Researcher: The target is antibiotic biosynthesis monooxygenase from Actinomycetes.

Target sequence: MSVCVAILRAKPEHAGEVEATLRDIAAVTRDEEGAVAFVLHRQGPDTFIIYEKYVDDAAREAHFAMPYVSGFVARFGELLVAEPQIEFAEELAGFTR

Starting antibody Fv, numbered sequentially along each chain: VH: QVQLQESGPGLVKPSETLSLTCTVSGFTDKYAVLHWVRQAPGKGLEWLGVILRIGPRAYNTPFTSRLTISVDTSKNQFSLKLSSVTAADTAVYYCARLDSSGTYHWGQGTLVTVSS VL: EIVLTQSPDFQSVTPKEKVTITCRASQSVRTQLHWYQQKPDQSPKLLIKHGSTLISGIPSRFSGSGSGTDFTLTINSLEAEDAATYYCQQDYSKGVTFGQGTKLEIK

Predicted complex (target, then binder):
Amino acid sequence: MSVCVAILRAKPEHAGEVEATLRDIAAVTRDEEGAVAFVLHRQGPDTFIIYEKYVDDAAREAHFAMPYVSGFVARFGELLVAEPQIEFAEELAGFTR
Amino acid sequence: QVQLQESGPGLVKPSETLSLTCTVSGFTDKYAVLHWVRQAPGKGLEWLGVILRIGPRAYNTPFTSRLTISVDTSKNQFSLKLSSVTAADTAVYYCARLDSSGTYHWGQGTLVTVSS
Amino acid sequence: EIVLTQSPDFQSVTPKEKVTITCRASQSVRTQLHWYQQKPDQSPKLLIKHGSTLISGIPSRFSGSGSGTDFTLTINSLEAEDAATYYCQQDYSKGVTFGQGTKLEIK
């Protein structure tokens, strides 16, 4: 399993659009064969944390490259106060209900 | 203005590897998104794959075993390699850049013929 | 894979008439559907993005409508220069797909 944790800090004037876009990405990601989890969190009004899990690194790379994600990535400079923090990890243990 | 130029050999022999480049000039964007699309003579458009300048890439399912898309950020060049080609791979090959407004900008395309 | 089916495949039309081309998706693409015009030996030219947004420099006789699975490209008063093949394209999910094309010819 390939894990991704992303932290996005929206410009205040764009926070609503960033949230709406991330909600749409979450909905589309549900239909990706290699996507296991995509969980959108908000930390304060302008900060979003996304926990993502994919069957392997190739599935994760494909997710980032899909047009509904890459179209958002192309707008990071416009929408965010700084480059997002994106961390990759291997899943070792855990559960969900 | 940002310009897209495909280049590569016009003729490739069967079973060999087709190699193309797309050079993006006039602007360098860290988050650039580039697609490869082809069109066989008299046929419709077929998506091959996409790559972000920052690295992530995805391929159309029929091509996953034969296709490699890559980027050389120092040259602002995007590359396509398609292995084990046959006559069915004869097509005009396009690169297309997706900008931040959701608009696609296409190169003029390059014809590749697979023939003995 | 999301299949886009265009209708009609071919149409011979008289100048100044209204032309309607449809694109039906096998599942919802929301508004992520785009329309292209392609003339012989030329690259595809983007006309409409996101279902209905007209691209800068494209004549206002072109318009797009629809969302979800059913989309329409309309040419309100056909000009001779509009003879071309038209494609729809989705980039919502499962990669990018194109419709099979609609060829318009002038009578």

Modeller: All structures here, and all verdicts on binding, are computed rather than measured.

Researcher: What does VH V33Y/P56S do?

Modeller: It ranks far worse than the starting design. In CDR-H1, VH Val33 rests against target Ser70, while VH Pro56 in CDR-H2 meets target Glu61 and Phe64. The mutant cannot be placed reliably on the target. Tyrosine may be too bulky, or serine may loosen the loop, but the effects cannot be separated.

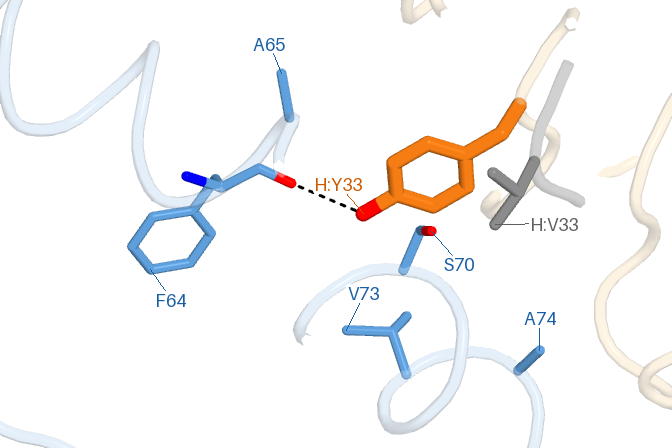
VH V33Y near target Ser70 and Ala74, with the old side chain gray, the new one orange and target residues blue. Throughout, dashed lines are the polar contacts of just the one model drawn; the text counts only contacts that most of the models share.

Researcher: And VH P56L alone?

Modeller: Predicted affinity falls sharply. Leucine keeps the contact with target Glu61 but loses Phe64. Some VL contacts appear elsewhere, while VL Asp91 leaves target Pro67. Proline's compact, rigid ring may hold the loop against the aromatic side chain in a way leucine cannot.

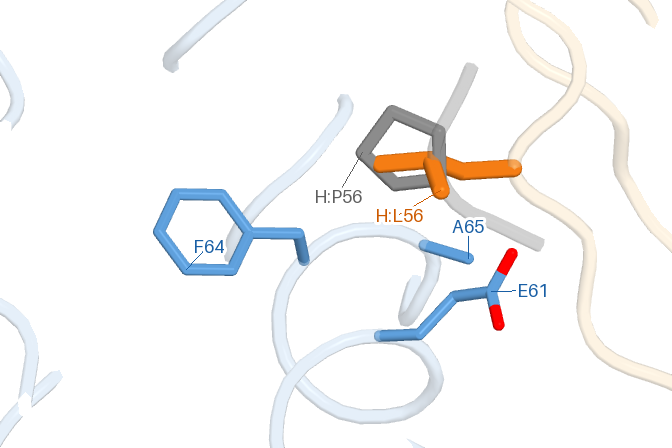
VH P56L beside target Glu61, Phe64 and Ala65.

Researcher: What about VH Y31V, in CDR-H1?

Modeller: It is predicted to bind worse. Tyrosine lies against target Val73, Ala74 and Phe76, whereas valine only grazes the first two. Contacts gained elsewhere do not compensate, suggesting that this hydrophobic patch needs a side chain with more reach.

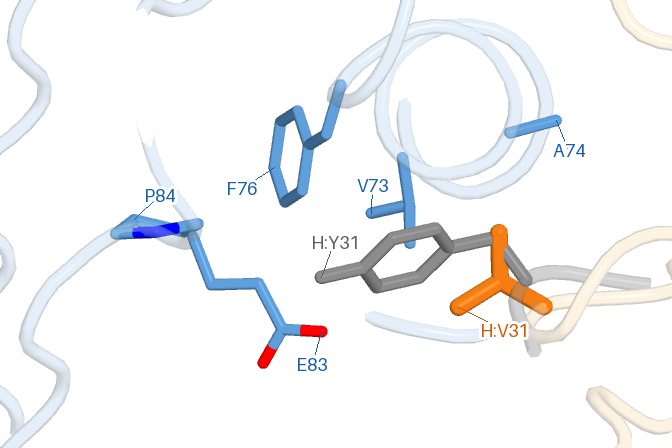
VH Y31V with target Val73, Ala74 and Phe76.

Researcher: How does VH L98G fare, in CDR-H3?

Modeller: It ranks far worse. Leucine only brushes target Gly71, and glycine makes no lasting contact. VH Tyr31 also loses target Ala74. So large a penalty for so little direct contact suggests that leucine supports the loop's shape, which flexible glycine would do poorly.

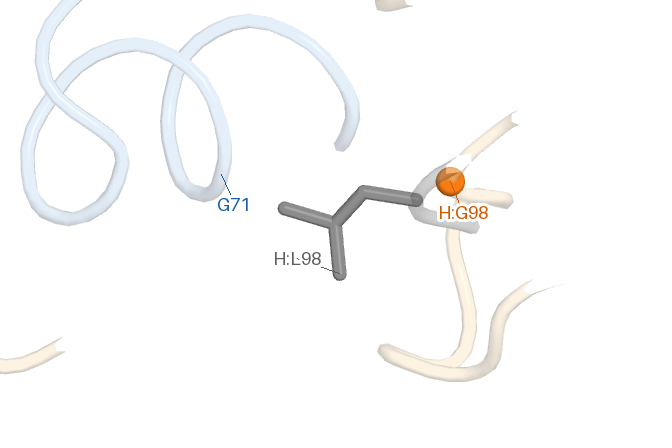
VH L98G next to target Gly71.

Researcher: What happens when VH R57D reverses a charge in CDR-H2?

Modeller: The mutant is much less likely to bind, by the model. Both residues only skim target Glu61, Ala62 and Ala65, so the contacts do not explain it. Repulsion between the new aspartate and target Glu61 is one possibility.

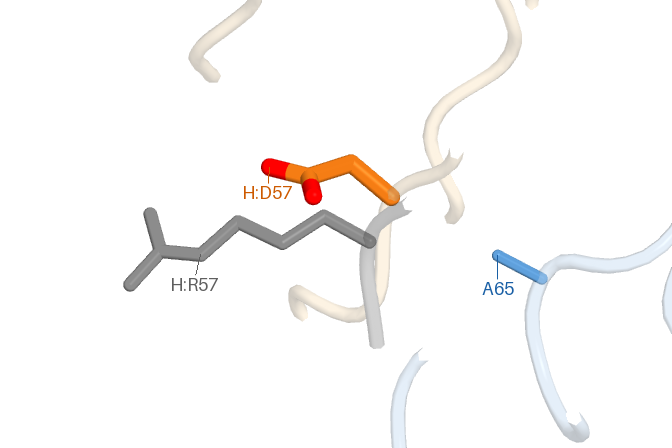
VH R57D near target Ala65.

Researcher: And VH V33L?

Modeller: It ranks far below the starting design, which is still the current lead. Valine's contact with target Ser70 gives way to a complex too uncertain to interpret. Both mutants that enlarge this residue lack a reliable pose, so space here is probably tight.

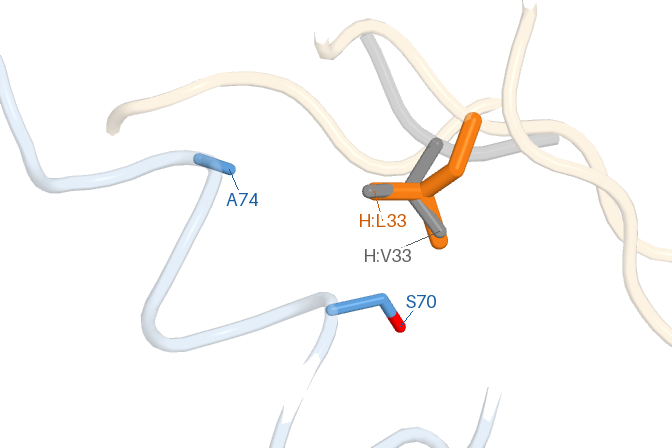
VH V33L with target Ser70 and Ala74.

Researcher: What does VH L52H do in CDR-H2?

Modeller: Predicted affinity drops steeply. Leucine nestles among target Phe64, Ala65, Ser70 and Val73, and with histidine no dependable pose emerges. A flat, polar ring probably suits this largely nonpolar surface poorly.

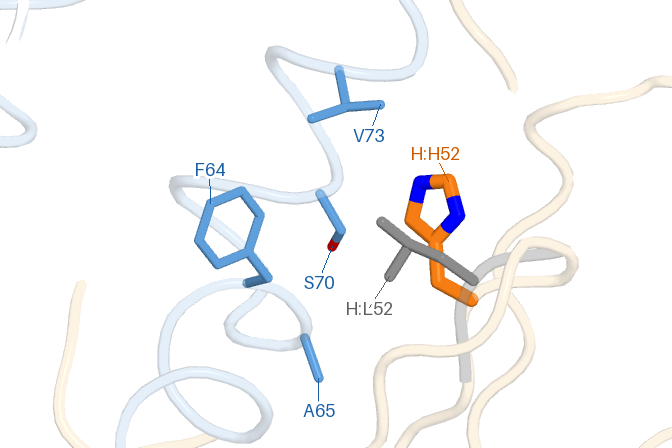
VH L52H among target Phe64, Ala65, Ser70 and Val73.

Researcher: How about VH A58S/VL V96K?

Modeller: The ranking is essentially unchanged, and neither mutation is kept. In CDR-H2, serine trades alanine's contact with target Ala62 for glancing ones with Ala62 and Ala65. In CDR-L3, lysine loses valine's light touch on target Pro67. VH Ile54 gains target Phe64 and Val73, while VL Arg30 loses its salt bridge to target Asp24, so gains and losses may cancel.

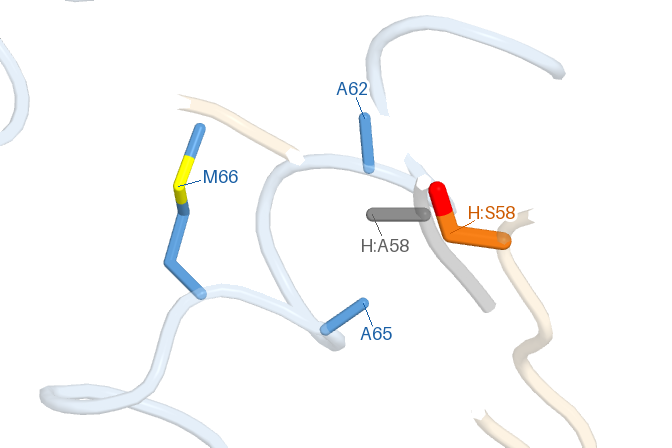
VH A58S beside target Ala62, Ala65 and Met66.

Researcher: And VH L34V/VL G95Y?

Modeller: This pair is predicted to bind worse. VH position 34, in CDR-H1, has no stable target contact before or after. In CDR-L3, tyrosine loses glycine's faint contact with target Met66. That explains little, and either mutation could be responsible.

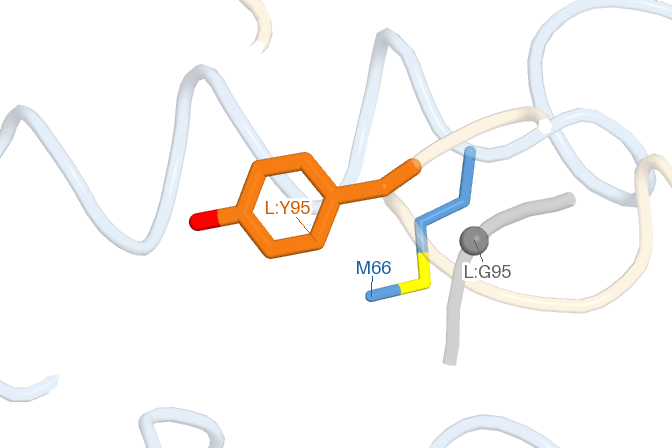
VL G95Y near target Met66.

Researcher: What comes of VH Y31W?

Modeller: Predicted affinity rises, and this becomes the current lead. Tryptophan keeps target Val73 and Phe76, gives up Ala74 and reaches Glu83 and Pro84. Its larger ring appears to span the helix and the neighbouring loop. VH Val33 takes over target Ala74, and VH Ser100 gains a backbone hydrogen bond to target Arg75, although VL Asp91 loses target Pro67.

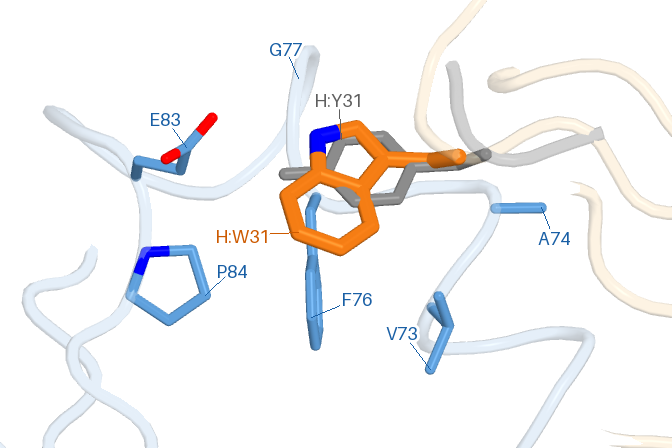
VH Y31W with target Val73, Phe76, Glu83 and Pro84.

Researcher: From there, what does VH W31R do?

Modeller: It ranks worse, so tryptophan stays. Arginine still meets target Val73 and Phe76 and forms a salt bridge with Glu83, but it loses Pro84, and the VH Ser100 hydrogen bond disappears. Broad aromatic coverage seems worth more here than an added charge pair.

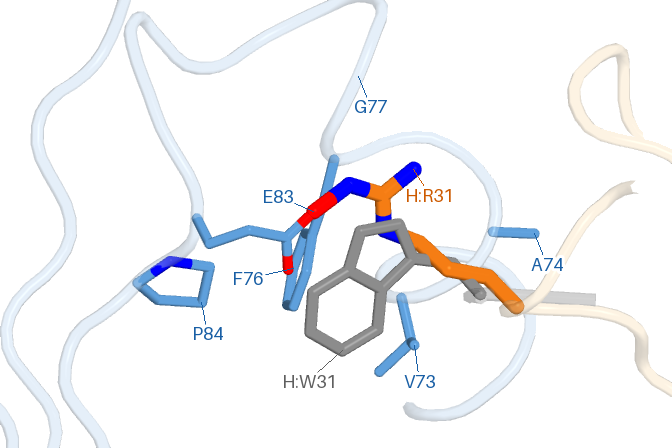
VH W31R with target Val73, Phe76, Glu83 and Pro84.

Researcher: And VH L98E?

Modeller: Binding is predicted to be much worse. In the current lead, leucine sits against target Ala74, whereas glutamate only skims Ser70, Gly71 and Ala74. None of these can balance its charge. Together with the glycine result, this suggests a need for nonpolar bulk.

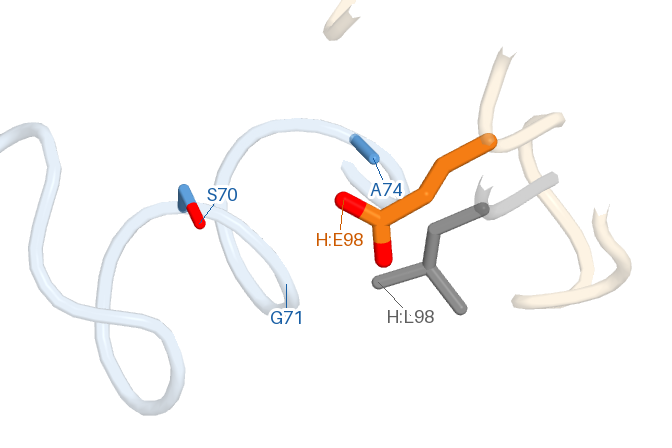
VH L98E beside target Ser70, Gly71 and Ala74.

Researcher: What about VL G95M?

Modeller: By the model it is more likely to bind, and it joins VH Y31W in the current lead. Methionine, like glycine, hardly reaches target Pro67. However, VH Trp47 now meets that proline, and VL Lys94 meets target Met66. The benefit may be indirect, with methionine settling CDR-L3. Size alone may not suffice, since the pair containing tyrosine here ranks worse.

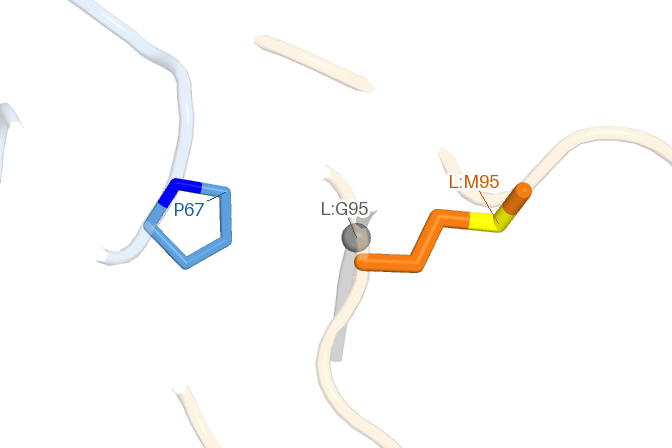
VL G95M near target Pro67.

Researcher: And its neighbour, with VL V96L?

Modeller: Predicted affinity falls. Valine rests on target Pro67 in the current lead, and so does leucine, so the contacts offer no explanation. The shorter valine may simply fit more comfortably.

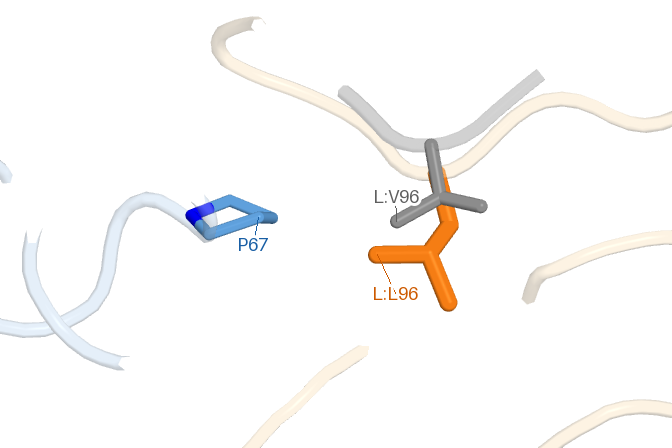
VL V96L beside target Pro67.

Researcher: How does VH L52F compare?

Modeller: It ranks far worse. Leucine contacts target Ala65, Ser70 and Val73, but phenylalanine meets Glu61, Phe64 and Ala65, and the antibody shifts. Despite new contacts, including a salt bridge from VH Arg53 to target Glu61, VH Trp31 loses target Phe76 and Pro84. As with histidine, a ring seems a poor match, so shape probably matters as well as polarity.

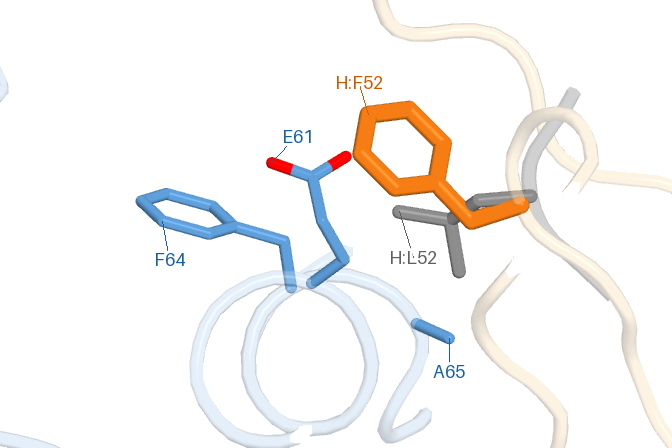
VH L52F with target Glu61, Phe64 and Ala65, the old binder superimposed on the new pose.

Researcher: What does VL V96K do by itself?

Modeller: Predicted affinity falls a long way. Lysine loses valine's contact with target Pro67, the pose moves, and VH Leu52 exchanges target Ala65 and Ser70 for Phe64. This mutation is tolerated alongside VH A58S in the starting design, where valine only brushes the proline. Its cost may therefore depend on how closely CDR-L3 already sits against the target.

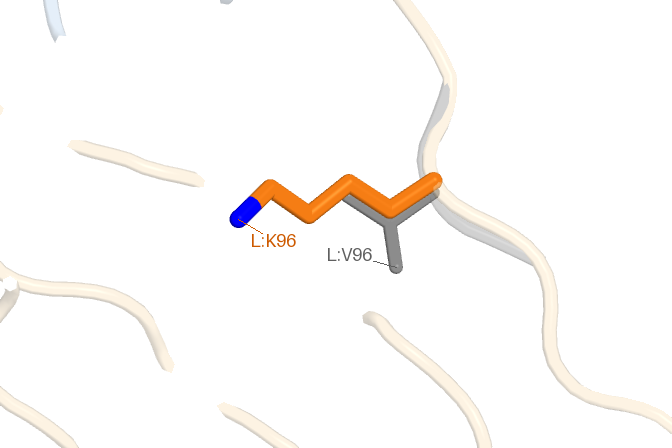
VL V96K with the old binder superimposed on the new pose and no target residue near enough to draw.

Researcher: And VH A58L/VL R30K?

Modeller: The pair is predicted to bind better, and both are kept. Leucine retains alanine's contact with target Ala65 and extends to Met66. In CDR-L1, lysine preserves arginine's contact and salt bridge with target Asp24. VH Leu52 gains target Phe64, while VH Trp47 loses target Pro67. Extra hydrophobic contact is a plausible reason, but neither mutation can be credited alone.

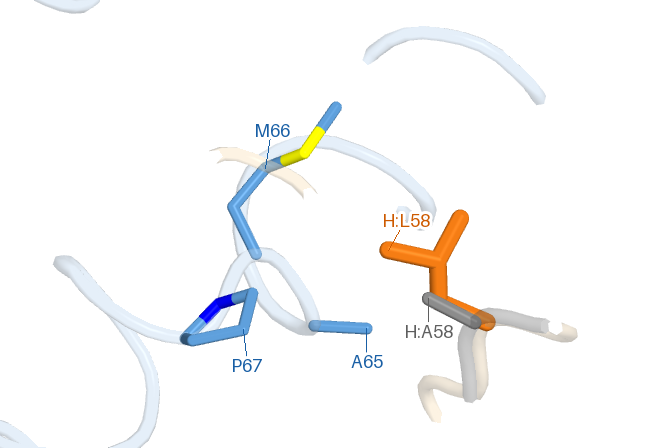
VH A58L beside target Ala65, Met66 and Pro67.

Researcher: Which design is best overall?

Modeller: The one carrying VH Y31W/A58L and VL R30K/G95M. It ranks far better than the start, and its interface is predicted with confidence.

Its sequence: VH: QVQLQESGPGLVKPSETLSLTCTVSGFTDKWAVLHWVRQAPGKGLEWLGVILRIGPRLYNTPFTSRLTISVDTSKNQFSLKLSSVTAADTAVYYCARLDSSGTYHWGQGTLVTVSS VL: EIVLTQSPDFQSVTPKEKVTITCRASQSVKTQLHWYQQKPDQSPKLLIKHGSTLISGIPSRFSGSGSGTDFTLTINSLEAEDAATYYCQQDYSKMVTFGQGTKLEIK

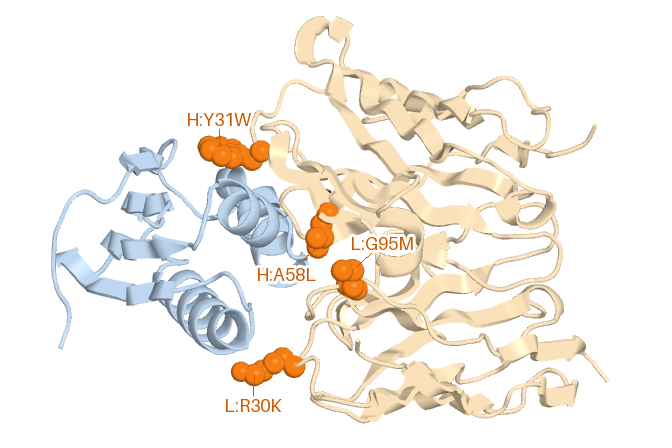
The final complex, with the target pale blue, the binder pale orange and the mutated side chains as orange spheres.

Researcher: What does this target want from a binder?

Modeller: The predictions favor closely fitted, nonpolar side chains along the target's mostly helical stretch from Phe64 to Phe76. At VH 31, that means a large aromatic, with tryptophan extending to target Glu83, Pro84 and Ile86. They favor leucine at VH 52 and 98, compact valine at VH 33, proline at VH 56, and valine at VL 96 against target Pro67. Methionine at VL 95 seems to help indirectly, while leucine at VH 58 is supported only together with VL Lys30.

Around this core, the final model has VH Lys30 and VL Lys30 forming salt bridges with target Glu83 and Asp24 respectively. Hydrogen bonds link VH Ser100 to target Arg75 and VL Lys94 to the backbone of target Asp31.

The predictions disfavor valine or arginine at VH 31, extra bulk at VH 33, rings at VH 52, leucine at VH 56, acidic residues at VH 57 or 98, and glycine at VH 98. Once VL 96 sits against target Pro67, longer side chains there are also best avoided.